Minibinder design against a Sutterella YbaK/EbsC family protein

Target, a YbaK/EbsC family protein from Sutterella: MSHEAVRDWLTARGFGDRVHRFEKPSSTVELAAEAIGVEPERIAKTMAIIGPDGPVLVVAAGDRRLDGGKFKRTFHFKPHFIAPAEVEDLVGHAPGGVCPFGVKEGVPVWLDVSLKAYETVWPACGDGTSGAELTPDEMERATDYKGWVDVTRPPAAPAATNPAVG

Starting binder: MSKIEKFLEILEIIIEKAKKGEPLDFEDANALINIANEDDEFNDYFDLVEYFSSEGYPSPIGENGLKILEKAYEKLKKKQ

A model of the two together, with the target as the first chain:
């Protein structure tokens, strides 16, 4: 059901023809990258986090990790990930299809600046077998986003330039 | 039982099921997420918790997910 809601949502905003169905599963970042034929960082993954006023979604490039310190400085609460048993009730999408489109009313969507590194990115479209190719500017128009945030960091860098922090 | 020991016990169960191709038990994932949410001691394992919640809660867990789980398990086991 959430894929149909996503298609309706995107159609209402002029993006209904951007939805692609894949022959292979796309329910994780790695599976989506394989199904599409792009690098994992071009997958736009949606992180579902519980806040003091309810769920919050943050969309970021697929290789990014949520930075707890940046998150706390930006949102003023510690990020707590929503458990799989609760995600559909809280955000309107089942596990494997969480995306920033057609979400439950009142769930804020934030876009992470990591998405701007790429000409296009691939968010999911409500199930584990679909996605849409959108520019960062199109992500703004395709979602009811609240703003751009900087709350992620890249995977650990090689020791020469950015030693791991424990 | 310490929080580290509880986390390891639950993680072992999840890894064993993943190796067998069995569905992820969401009660086990919930328990891991709750422990990590409550205690900053587990901040180093944030990408494990992130994997469950933001990667689509795969059920069953695939090969890449199993690598993430096993890496986290070995790292945490060395702290014992």
């Amino acid at each position: 059901m959430s894929h149909e809601a996503v298609r309706d949502w995107l159609t209402a905003r002029g993006f209904g023809d951007r939805v692609h169905r894949f022959e292979k599963p796309s329910s994780t970042v790695e599976l989506a990258a394989e199904a599409i034929g792009v690098e994992p960082e071009r997958i736009a993954k949606t992180m579902a986090i519980i806040g003091p006023d309810g769920p919050v979604l943050v969309v970021a490039a697929g290789d990014r990790r949520l930075d707890g310190g940046k998150f706390k400085r930006t949102f003023h609460f510690k990020p707590h990930f929503i458990a799989p048993a609760e995600v559909e009730d809280l955000v309107g999408h089942a596990p494997g299809g969480v995306c920033p489109f057609g979400v439950k009313e009142g769930v804020p969507v934030w876009l992470d600046v990591s998405l701007k590194a790429y000409e296009t990115v691939w968010p999911a479209c409500g199930d584990g077998t679909s996605g849409a190719e959108l520019t960062p500017d199109e992500m703004e128009r395709a979602t009811d986003y609240k703003g751009w945030v900087d709350v992620t960091r890249p995977p650990a860098a090689p020791a020469a330039t950015n030693p791991a922090v424990g | 039982m310490s929080k580290i020991e509880k986390f390891l016990e639950i993680l072992e169960i999840i890894i064993e099921k993943a190796k067998k191709g069995e569905p992820l038990d969401f009660e086990d994932a919930n328990a891991l997420i709750n422990i990590a949410n409550e205690d900053d001691e587990f901040n180093d394992y944030f990408d494990l918790v992130e994997y469950f919640s933001s990667e689509g809660y795969p059920s069953p867990i695939g090969e890449n997910g199993l690598k993430i789980l096993e890496k986290a398990y070995e790292k945490l086991k060395k702290k014992q």

All structures were predicted, and effects on binding were judged from those models rather than measured.

Design 1. The replacements D47S, S54D and E55A in the starting binder were predicted to diminish binding. No reliable pose emerged. Binder D47 had rested against target R65, and binder E55 had touched target V29 and formed a salt bridge with K45. Removing acids beside these basic residues may have been costly, though burdening the marginal binder position 54 with a charge could also have contributed.

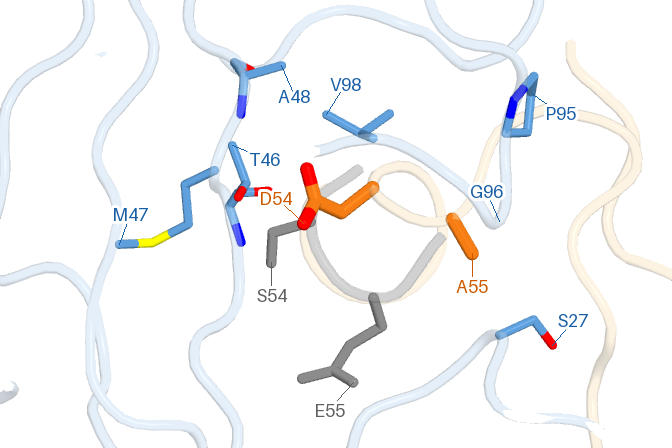
Binder E55A and S54D overlaid on the earlier pose near target T46, M47 and P95, with old side chains gray, new ones orange and target residues blue. Dashes in these pictures mark polar contacts in a single prediction; the text follows the consensus of the predictions, so the two can differ.

Design 2. Combining N37I, F46I and S54Q was also predicted to diminish binding, and the model could not place the binder confidently. Binder N37 had hydrogen-bonded to the backbone of target K78 and lain against H80, while binder F46 had covered target L66, P79 and F81. Isoleucine has no side-chain group for such a hydrogen bond, which offered one possible explanation.

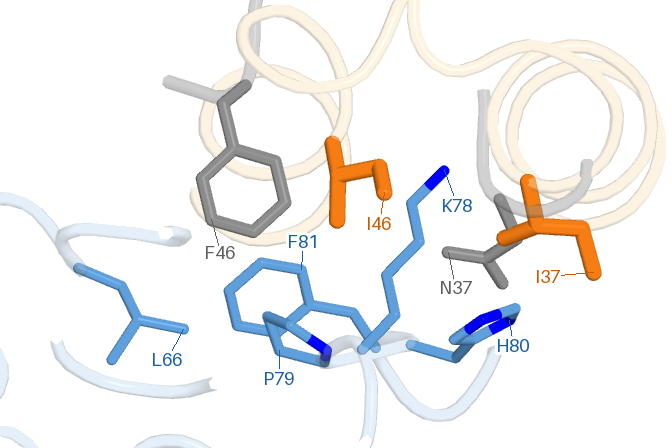
Binder N37I and F46I overlaid on the earlier pose, beside target L66 and K78 through F81.

Design 3. Predicted binding diminished with D47Y and Y57L. The binder lost an acid next to target R65 and a loop tyrosine that had lain on target P84 and P95. The pose was too uncertain to show what either new side chain did, so the starting binder remained the running best.

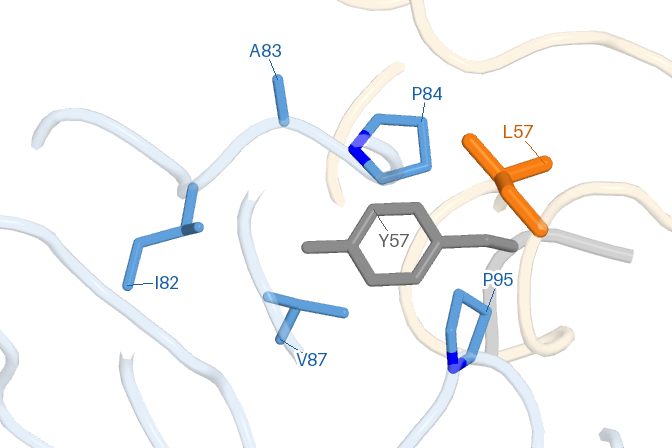
Binder Y57L overlaid on the earlier pose, near target P84 and P95.

Design 4. D44E, Y57F and P58K together were predicted to diminish binding. Binder D44 and P58 had made no lasting contact with the target, and phenylalanine preserved the ring of binder Y57, yet no dependable pose was found. The old contacts did not explain this result.

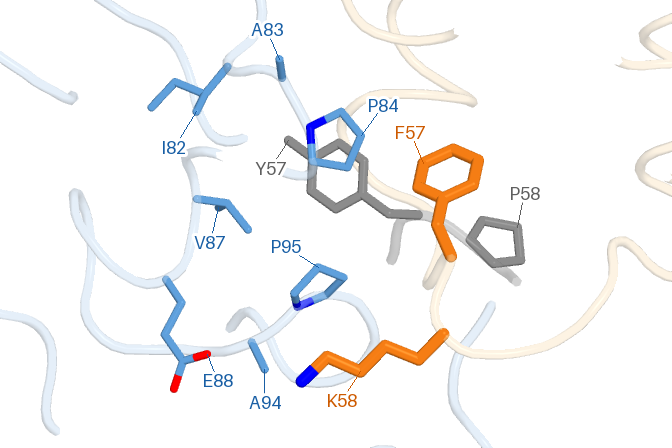
Binder Y57F and P58K overlaid on the earlier pose, near target P84, E88 and P95.

Design 5. The pair I33V and N43D was predicted to boost binding and became the running best. Binder I33 had touched target A83, whereas the shorter valine met both A83 and P84. Binder N43 had only grazed target K78, but aspartate formed a salt bridge with it. Binder N30 also gained contacts with target P84 and A85, including a hydrogen bond to the A85 backbone, while binder N37 lost its bond to target K78. Closer fit and charge pairing were both plausible contributors.

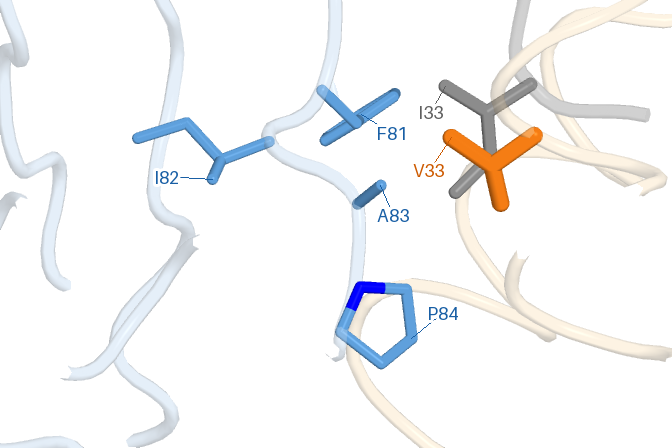
Binder I33V beside target F81, I82, A83 and P84.

Design 6. N30W with F46Y was predicted to diminish binding sharply, leaving no trustworthy pose. Binder N30 had sat against target P84 and A85, bonding to the latter's backbone, and tryptophan was probably too large for that space. Tyrosine also added a hydroxyl where binder F46 had met target L66, P79 and F81, and the two effects could not be separated.

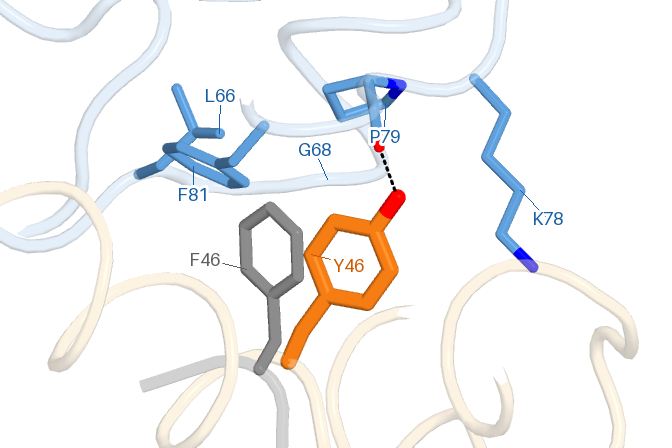
Binder F46Y near target L66, G68, P79 and F81.

Design 7. The model predicted a boost in binding from N30S and P58G, and both were carried forward. Binder S30 kept the hydrogen bond to the backbone of target A85 without asparagine's packing contacts, suggesting that a small polar group sufficed there. Binder G58 gave up proline's faint contact with target S27 and may have loosened the loop. Elsewhere, binder F46 gained contact with target G68.

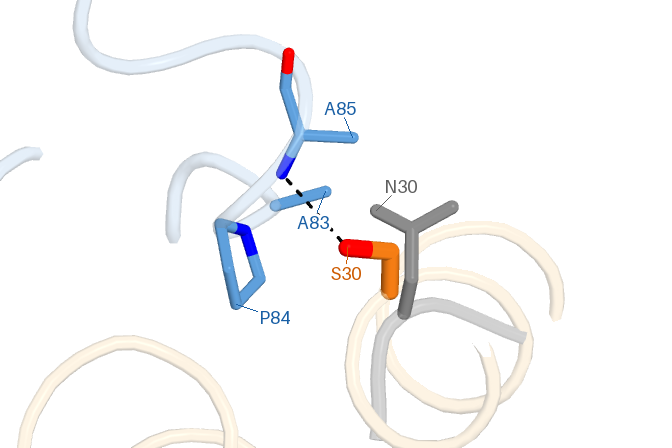
Binder N30S beside target A83, P84 and A85.

Design 8. F46G and S54V left predicted binding essentially unchanged, and design 7 remained the running best. Glycine removed the binder ring's contacts with target L66, G68, P79 and F81, and binder S53 lost its hydrogen bond to the backbone of target I82. Meanwhile binder V54 packed against target K45, M47 and F81, where serine had only brushed T46. The valine may have offset the losses, or the ring may have mattered less than its contacts implied.

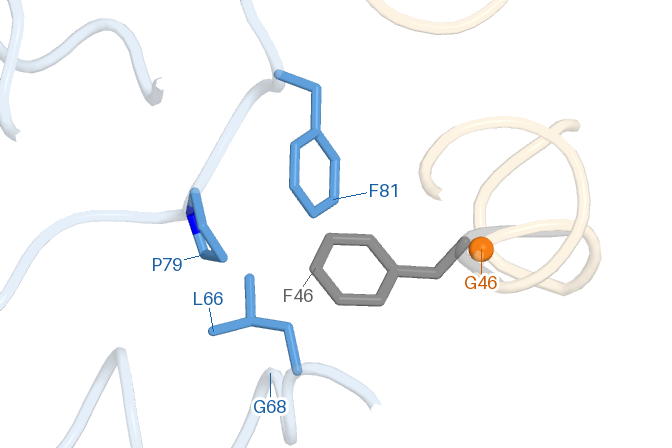
Binder F46G near target L66, G68, P79 and F81.

Design 9. A large drop in binding was predicted for N37D, E55M and K71Q. The pose shifted. Binder M55 touched target T28 in place of glutamate's salt bridges with K45 and R65, and binder E50 also lost its bridge to target R65. Binder D37 hydrogen-bonded to target H80 but no longer to the backbone of F81, consistent with the loss of asparagine's donor group. Binder position 71 stayed clear of the target. Weaker charge pairing and the lost backbone bond were both likely costs.

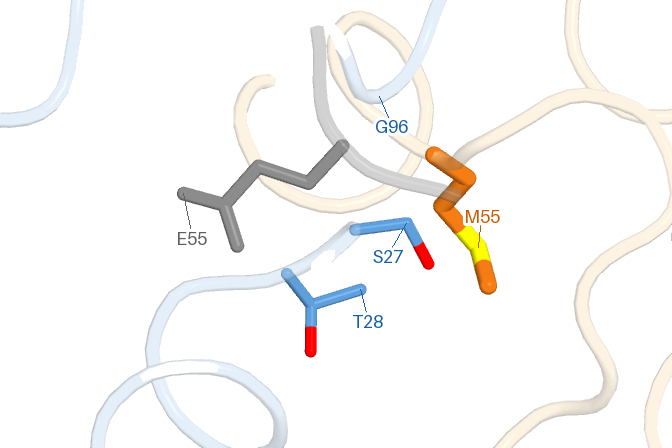
Binder E55M near target S27, T28 and G96, with the old binder overlaid on the new pose.

Design 10. E50A and E55D were predicted to diminish binding. Binder E50 had formed salt bridges with target K45 and R65 and a hydrogen bond to the L66 backbone, whereas alanine kept only the packing against target F81. Binder D55 lost glutamate's bridges to the same basic pair and merely skimmed target T28 and V29. With neither position pairing with that positive patch, the interface probably lost an anchor.

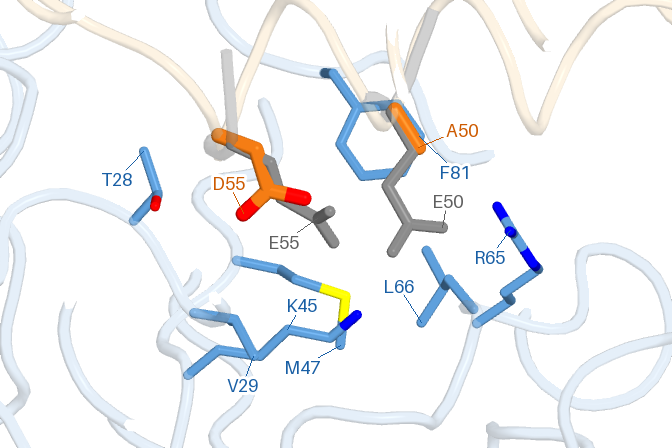
Binder E50A and E55D near target V29, K45, R65, L66 and F81.

Design 11. Introducing F26V and S30L was predicted to diminish binding greatly, and the binder's placement became uncertain. Binder F26 had lain across target P84 and A85, which the shorter valine may have failed to reach. Leucine could not reproduce the hydrogen bond from binder S30 to target A85 and, like tryptophan earlier, brought nonpolar bulk close to the backbone.

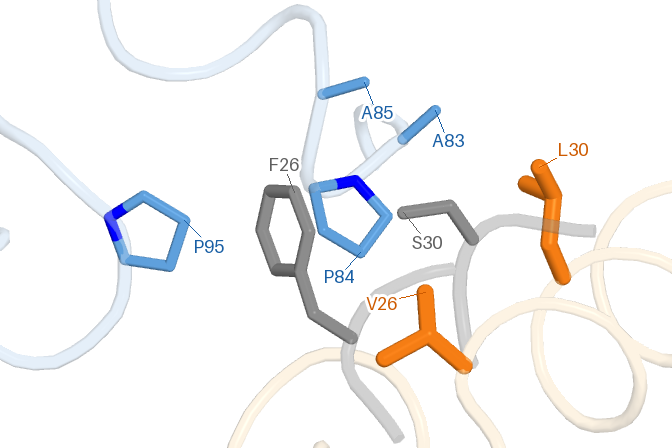
Binder S30L and F26V near target A83, P84, A85 and P95.

Design 12. With F46T and S53I, predicted binding diminished. Binder T46 kept only a glancing contact with target F81 from the ring's broad footprint. Binder I53 still packed against target F81 but lost serine's hydrogen bond to I82, and binder E55 lost its bridge to target K45. Since design 8 had tolerated losing both the ring and that hydrogen bond, isoleucine's bulk was a reasonable suspect, although that design had also carried binder V54.

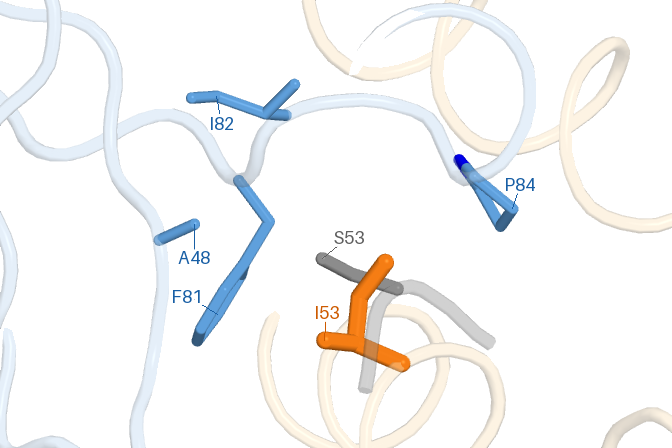
Binder S53I near target A48, F81, I82 and P84.

Design 13. Y51F and S53A were predicted to boost binding, giving a new running best. Binder Y51 had scarcely reached target R65, while phenylalanine settled against P163 and A164 near the target's C-terminus. Binder N64 and I68 joined in, meeting target G166 and P163 respectively. Binder A53 stayed on target F81 without the hydrogen bond to I82. Removing the tyrosine hydroxyl may have suited the nonpolar tail, and the serine's bond appeared dispensable.

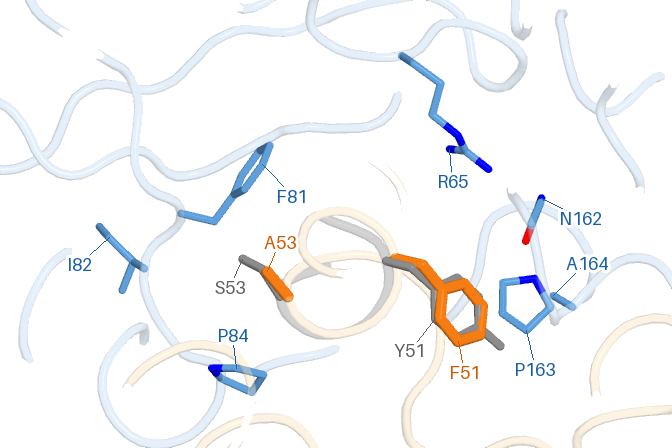
Binder Y51F and S53A near target R65, F81, P163 and A164.

Design 14. The combination F26K, S54V and E55D was predicted to boost binding and was kept. Binder K26 packed on target P84 and A85 as phenylalanine had, presumably through its long carbon chain. Binder V54 turned serine's slight contacts with target M47 and F81 into firm packing, and binder D47 gained a hydrogen bond to target T161. Binder D55 retained the salt bridges to target K45 and R65. It had not done so in design 10, which hinted that its fit depended on neighbours such as binder E50.

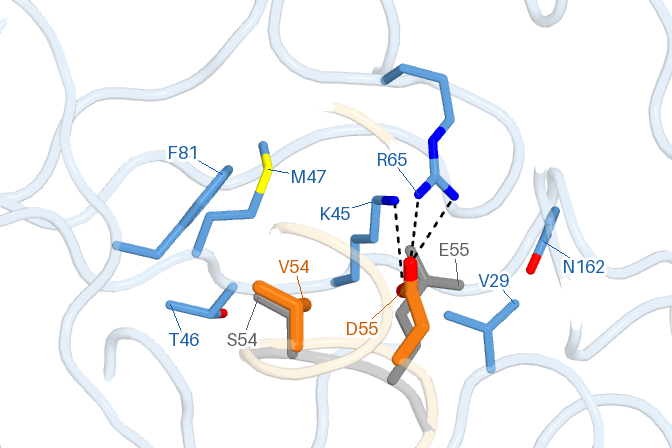
Binder E55D and S54V near target K45, M47, R65 and F81.

Design 15. Binding was predicted to diminish steeply with A53M and S59F. Both side chains touched more of the target: binder M53 extended from target F81 across I82, A83 and P84, and binder F59 spread from target L31 to P25, S27 and T28. However, binder D47, L48 and F51 lost contacts with target T161, P163 and A164 respectively. The added bulk may have levered the binder away from the tail.

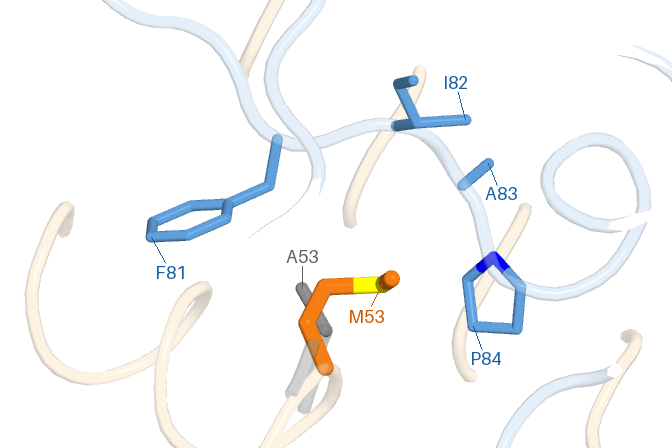
Binder A53M beside target F81, I82, A83 and P84.

Design 16. F46R, Y57E and S59A were together predicted to boost binding and entered the running best. Each made less contact than its predecessor. Binder R46 kept target F81 but left L66 and P79, binder E57 kept target P95 but left P84, and binder A59 traded target L31 for a light touch on T28. Binder D43, E50 and V54 gained packing on target K78, M47 and K45 respectively, though V54 left M47, E50 lost its bridge to R65, and binder D47 lost its bond to target T161. These mixed changes did not clearly explain the gain.

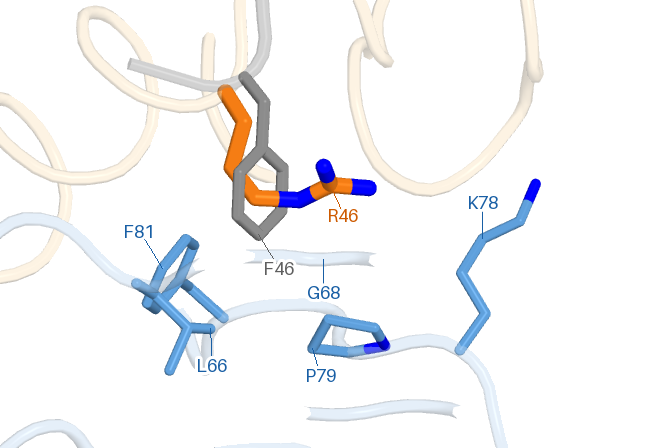
Binder F46R near target L66, K78, P79 and F81.

Design 17. N34D and E50W were predicted to diminish binding severely. The binder adopted a different pose. Binder N34 had hydrogen-bonded to target E86, but aspartate made no stable contact, possibly because like charges repelled. Binder W50 packed against target M47, A48 and F81 and bonded to the I82 backbone, giving up glutamate's salt bridge with K45 and hydrogen bond to L66. The new packing apparently could not compensate for the lost polar contacts.

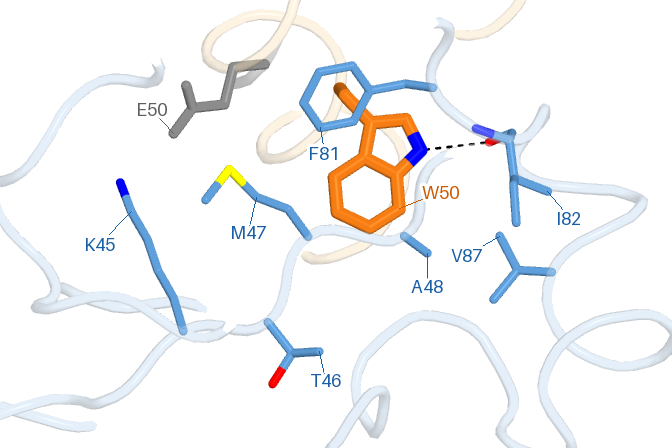
Binder E50W near target K45, M47, A48, F81 and I82.

Design 16 was the best overall, with a confidently modelled interface and much stronger predicted binding than the start. It accumulated the replacements from designs 5, 7, 13, 14 and 16.

Final binder: MSKIEKFLEILEIIIEKAKKGEPLDKEDASALVNIANEDDEFDDYRDLVEFFAVDGEGAPIGENGLKILEKAYEKLKKKQ

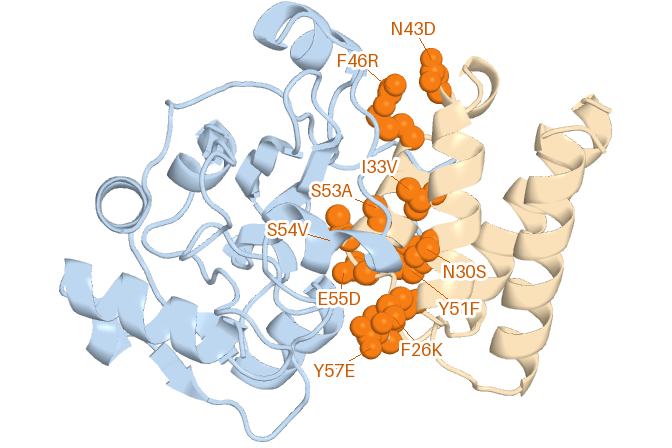
The final complex, with the target pale blue, the binder pale orange and side chains that differed from the start shown as orange spheres.

Because replacements always came in groups, the preferences at single positions remained inferences. The predictions favored a close fit along target F81 to A85, with a small hydrogen-bonding serine at binder position 30, valine at 33, alanine at 53 and a side chain long enough to pack at 26. Valine at binder 54 suited the neighbouring surface around target K45 and M47. Binder asparagines 34 and 37 supplied hydrogen bonds to target E86 and the F81 backbone.

The models also favored acids facing the target's basic residues: binder D40 and D43 at target K78, binder D47 at target R65 and R153, and binder E50 at target K45. An acid was favored at binder 55 too, although in the final model it bonded to the backbone of target V29 instead of forming salt bridges. Nonpolar binder residues L48, F51, I68 and L69 held the target's tail around P163, while aromatic rings were not required at binder 26, 46 or 57.

The predictions disfavored designs with bulky side chains at binder 30, 53 or 59, acids at 34 or 37, or loss of the acid at 47, 50 or 55. Extra contact alone did not ensure better predicted binding, particularly when it came at the expense of the salt bridges or the hold on the tail.